User: Which surface of the target, a YmaF family protein from the Terrabacteria group, does this helical minibinder cover?

Target: MKKRTFSKVTKCRRAQRHDHEFEGSTKLAEEGDDRHNHRFAGVSGPAIKRGSSHVHEIDLTRTDFFGHFHQLKKITTGPAIKVGNGKHVHFVKGATTLADGHVHQFNFATLIDSPLT

Starting binder: SLIALFRRYAANPEEFLESYYPGGAGEKLAMGFNMLKDEDPEEAKRLLERILAAAEKRPDLKDARMLLRRMLENVEETIAEMRRERRRRMAHG

The predicted pose of the binder on its target:
């Protein structure tokens, strides 16, 4: 008997891995009355080992609406930067998906890691 | 507010530096930075320069210097893009 809920756990992985909440705004795009930005919030994927540090993936995060919306899709963060109390953040830089004929750039820091690491 | 705290740290960078590890000041600065850089990136740059100037004198606070340098790079890129866009718009108008 094989339960579907345990198909991914052939080796016991007890510790919950951390991720990061984030929120921010894109940079402005377009001209004139169409000039605007978008706000977004979300949660990263789990840590991905990268050299002596780690990164996260941000995916499928929808922005707010200004007649349209964009996504942050398949964005990899920068490495961890320690901010005290055993906590860290990551800087995130990239461009949104194309929507309504344009993209927006973004560059922001995540919130601290959670749950505890 | 977190923007007010950012301004307070710029007015007294030693408070930020002394609170970096025990008080979580790095987290609070990052949150305030995210808010201010979108509203007034030139103010954010000025505040970061003041804090970084103090942090450069602290060899023991490598993580704080790294955080501040990344924030400053971020806001300088924002300002540079704004200036390039202004020039492009003036060339079209």

Reply: It covers strands bearing target I81, V83, F91 and N107 to A109, plus nearby loops. All structures and binding effects here are computational predictions, not experimental measurements.

User: The first round is A30S, in binder helix 3, where alanine has no steady target contact. Might this variant bind more poorly?

Reply: No, it should bind better, and becomes the best design so far. Serine makes no steady contact either, so the cause is unclear, though binder E27 gains a backbone hydrogen bond with target V83.

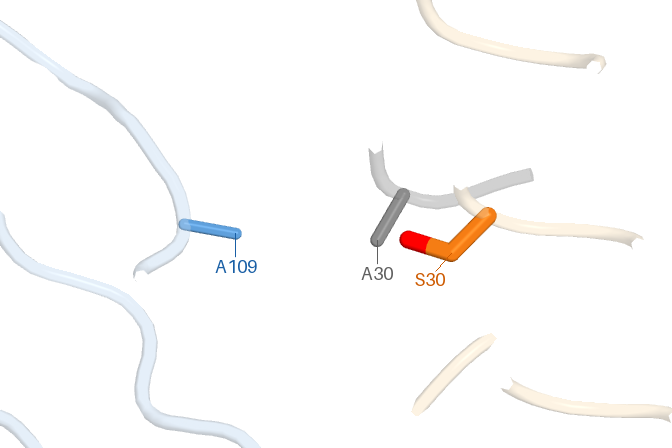
A30S near target A109, with the old side chain gray, the new one orange and target residues blue. Each close-up shows one of several predicted models, with close polar atoms joined by dashes; a bond that most other predictions lack is treated as absent in the text.

User: In helix 5, D63 touches target K82, and L67 touches target I81, V83 and F91. Is D63E with L67I an upgrade?

Reply: No, a large predicted downgrade. No reliable binding pose emerges, and neither mutation can be singled out.

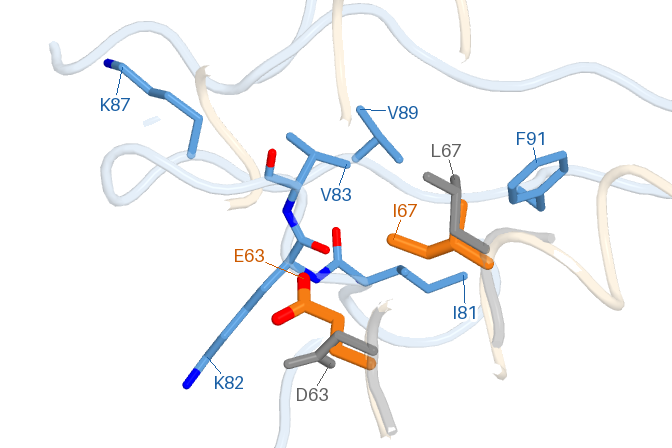
D63E and L67I laid onto the earlier pose, near target I81, K82, V83 and F91.

User: E27, in helix 3, touches target V83 and I112. Does binding get worse or better with E27A?

Reply: Much worse, most likely. Alanine still meets V83 but loses the backbone bond and I112, probably being too short to span both residues.

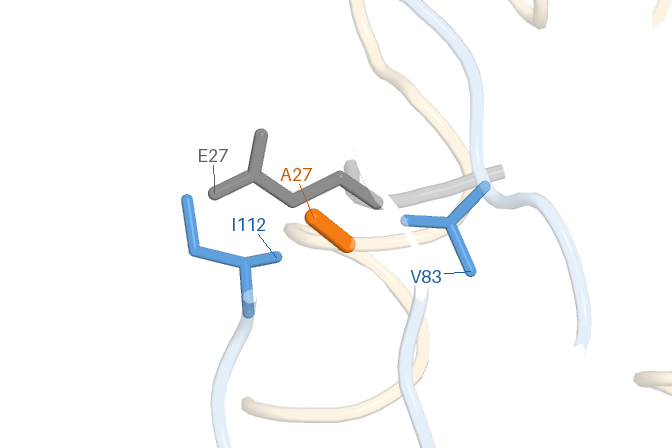
E27A with target V83 and I112.

User: In helix 5, R70 touches target F91, and N74 hydrogen-bonds to target N107's backbone. Do R70Q and N74M together weaken binding?

Reply: No, predicted binding is stronger, and both are carried forward. Q70 stays against F91, while M74 reaches target F91, N107 and F108. Methionine plausibly suits this aromatic patch, but either mutation could be responsible.

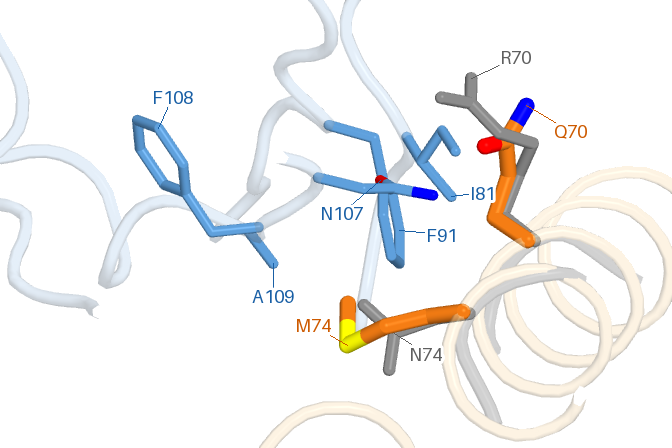
R70Q and N74M among target I81, F91, N107 and F108.

User: F33, in helix 3, has no steady target contact. Would ordering F33W give me a better binder?

Reply: Yes, a better one by prediction, and it becomes the best design so far. The larger ring reaches target F91, F108 and A109, probably burying more hydrophobic surface. Binder N34 and K37 also gain hydrogen bonds to the target backbone.

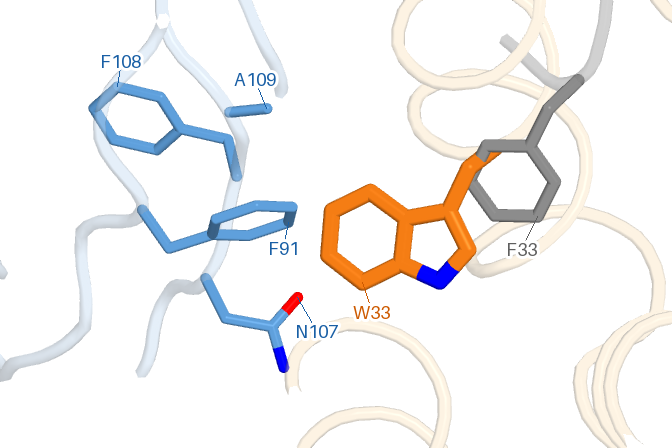
F33W with target F91, F108 and A109.

User: E85, in helix 5, forms a salt bridge with target R35 and lies near target E31. In which direction does E85I push binding?

Reply: Nowhere; predicted binding stays about level, so E85 remains. Isoleucine makes no steady contact. Losing the attraction to R35 may be offset by removing repulsion from E31.

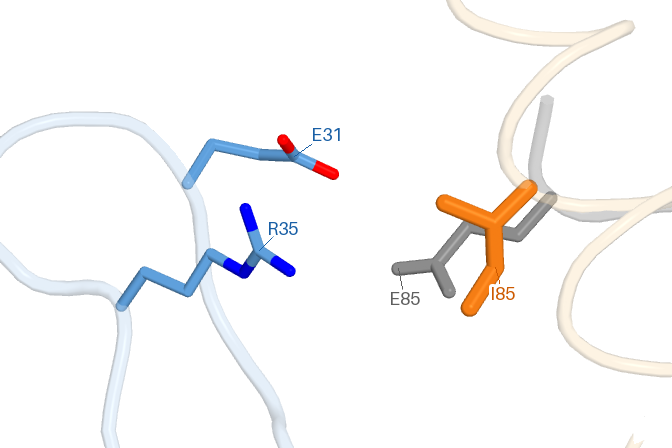
E85I with target E31 and R35.

User: L67 rests against target I81, V83 and F91. Might L67N be expected to bind more poorly?

Reply: Yes, far poorer binding is expected. Asparagine retains only V83, and the binder shifts. A polar amide probably cannot replace leucine in this hydrophobic cluster.

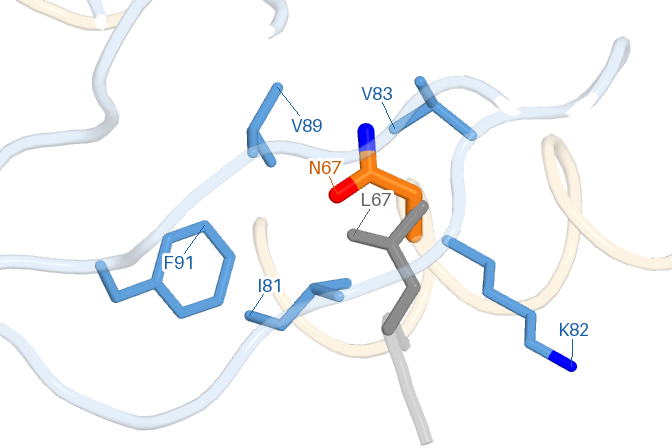
L67N among target I81, V83 and F91.

User: N34, in helix 3, touches target A109 and hydrogen-bonds to its backbone. Is N34H an upgrade?

Reply: No, a steep predicted downgrade, with no dependable pose. The ring may not fit where the compact amide meets the strand.

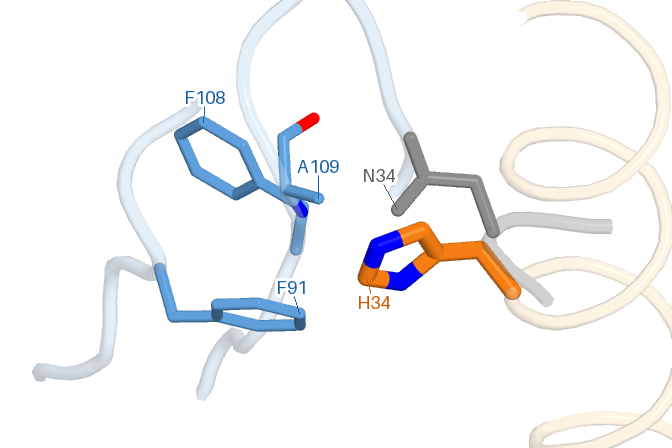
N34H laid onto the earlier pose, near target F108 and A109.

User: Y21, in helix 2, makes a backbone hydrogen bond with target N85. K37, in helix 3, bonds to target N107 and touches F108. Is binding worse or better with Y21L plus K37N?

Reply: Most likely neither, so the pair is not kept. L21 only grazes N85, while N37 bonds to N107's backbone and to target K27. A new salt bridge from binder D38 to K27 may offset the losses.

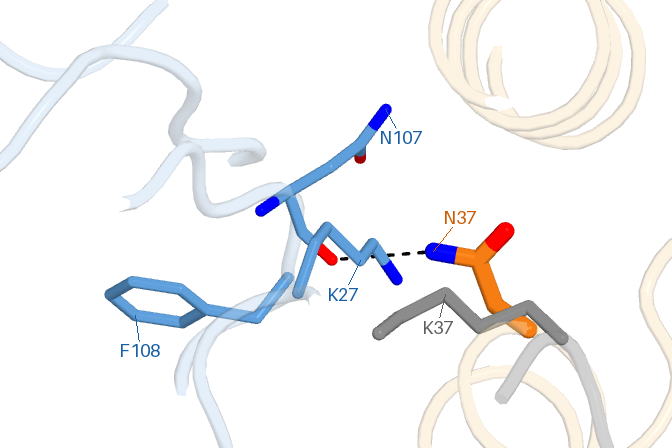
K37N with target K27, N107 and F108.

User: D63 lies against target K82. Does D63N make this a weaker binder?

Reply: Yes, far weaker in the prediction. Asparagine touches target K82, V83 and G84, but the binder moves and its Y20 leaves K82. Aspartate's negative charge may help position it beside that lysine.

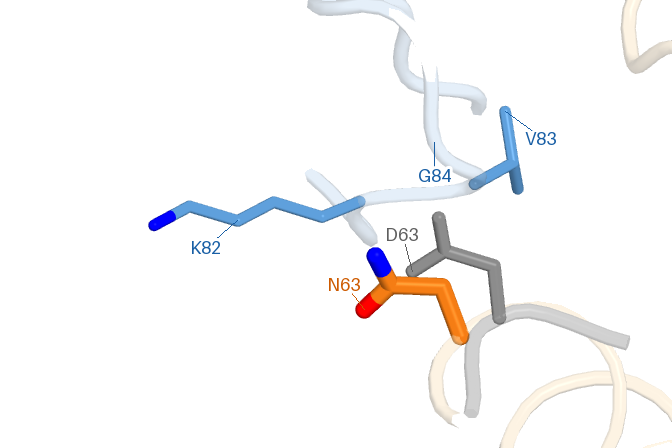
D63N near target K82, V83 and G84, with the old binder laid onto the new pose.

User: E81, in helix 5, now has no steady target contact. Would ordering E81W get me a better binder?

Reply: No, an equivalent one is predicted, so E81 stays. Tryptophan reaches target K27, but binder T78 loses its hydrogen bond to that lysine, perhaps an even trade.

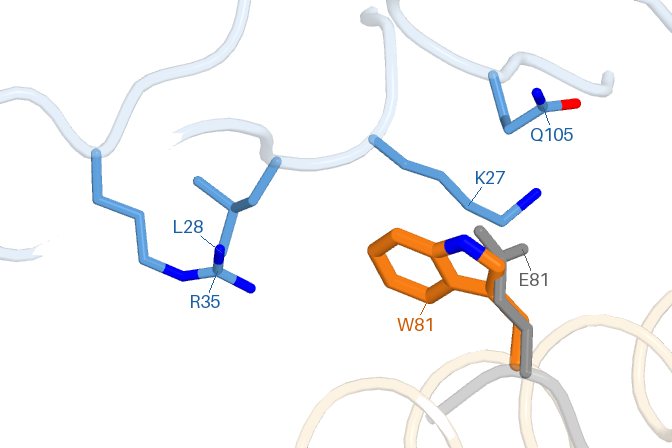
E81W near target K27, L28 and R35.

User: Back at D63, against target K82, which way does D63Y push binding?

Reply: Sharply downward, by prediction. Tyrosine touches target K82, V83 and G84, but the pose changes and binder Y20 again loses K82. Both neutral replacements displace the binder, suggesting that the charge matters.

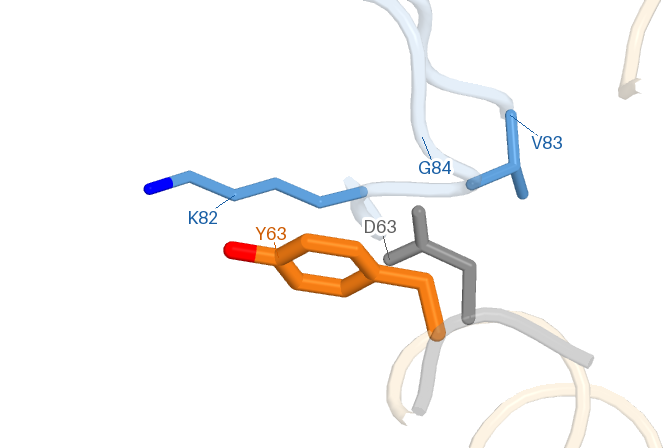
D63Y near target K82, V83 and G84, with the old binder laid onto the new pose.

User: S30 just brushes target V89 and A109. Might S30Y bind more poorly?

Reply: Yes, it should bind much more poorly. Tyrosine contacts V89, but binder W33 loses target F108, and binder N34 no longer rests against A109. The space probably accommodates only small side chains.

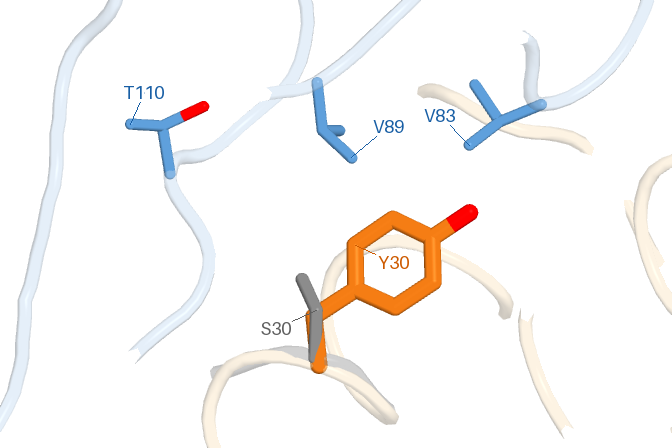
S30Y near target V83, V89 and T110, with the old binder laid onto the new pose.

User: K37 bonds to target N107 and leans on F108. Is K37S an upgrade?

Reply: No, more of a predicted sidegrade, so K37 stays. Serine gives up those contacts and only skims target K27. As in the round with K37N, binder D38 pairs with K27, which may compensate.

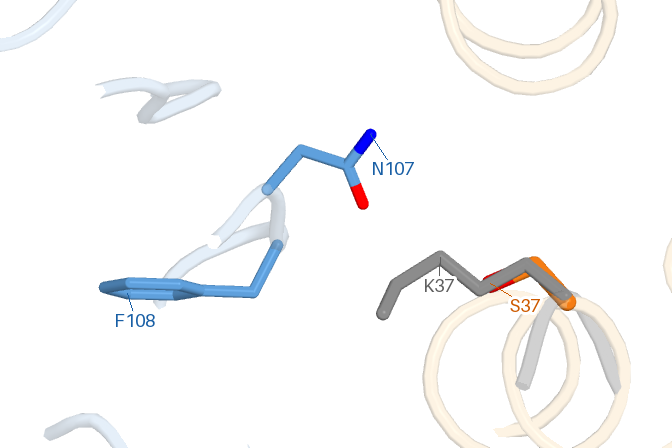
K37S with target N107 and F108.

User: G26, in helix 3, makes a backbone hydrogen bond with target V83, and Q70 touches target I81 and F91. Does G26M with Q70L make binding worse or better?

Reply: Far worse, most likely. L70 keeps the same partners, while M26 touches V83 without the backbone bond, and the binder shifts. A side chain at 26 may prevent close approach, though neither mutation is tested alone.

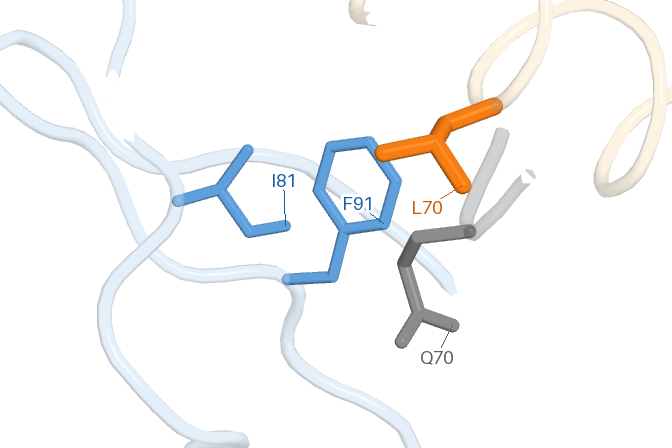
Q70L with target I81 and F91.

User: Y20, in helix 2, lies against target K82 and V83 and bonds to K82's backbone. Does Y20K weaken binding?

Reply: Yes, predicted binding is much weaker, and no convincing pose is found. Lysine lacks the ring's flat surface and may be repelled by K82.

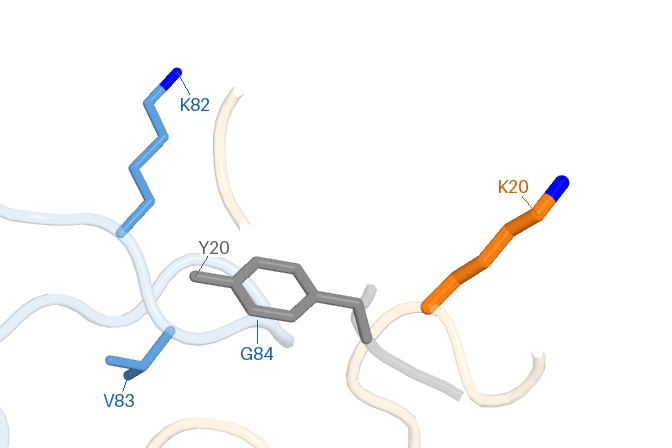
Y20K laid onto the earlier pose, near target K82, V83 and G84.

User: T78, in helix 5, hydrogen-bonds to target K27 and N107. Would ordering T78Q give me a better binder?

Reply: No, a much worse one is expected. Glutamine keeps the N107 bond and touches K27 without bonding to it. Threonine's short reach may fit better, though these small contact changes hardly explain so large a drop.

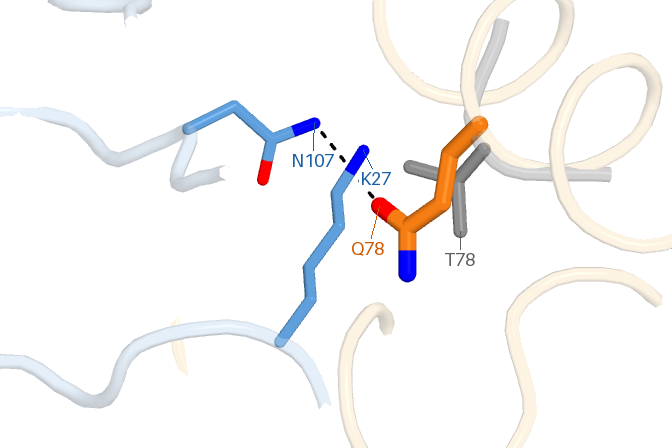
T78Q with target K27 and N107.

User: Which design is best overall?

Reply: The one carrying A30S, F33W, R70Q and N74M. It is predicted to bind far better than the start, with a confidently modelled interface.

Final binder: SLIALFRRYAANPEEFLESYYPGGAGEKLSMGWNMLKDEDPEEAKRLLERILAAAEKRPDLKDARMLLRQMLEMVEETIAEMRRERRRRMAHG

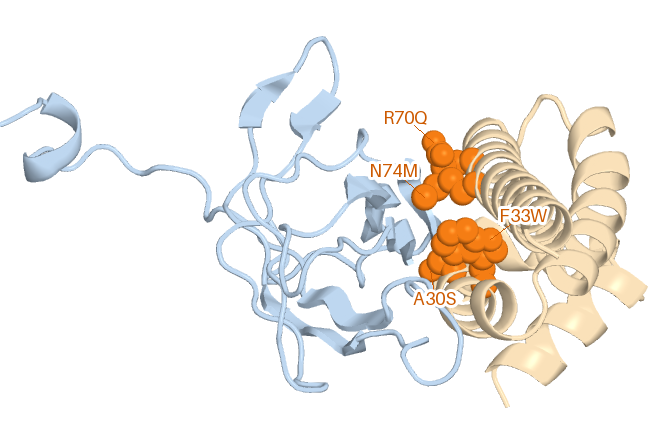
The final complex, with the target pale blue, the binder pale orange and side chains that differ from the start as orange spheres.

User: What does this target want from a binder?

Reply: The predictions favor hydrophobic cover over target I81, V83, F91 and F108: leucine at binder 67, tryptophan at 33 and, as a jointly tested pair, methionine at 74 with glutamine at 70. Around that patch they favor binder Y20 and D63 beside target K82, E27 reaching target I112, N34 bonding to target A109's backbone, and T78 between target K27 and N107.

They disfavor a polar residue at binder 67, neutral replacements at 63, and bulk at 30, 34 and possibly 26. Binder positions 21, 37, 81 and 85 tolerate the mutations tried, with no predicted gain.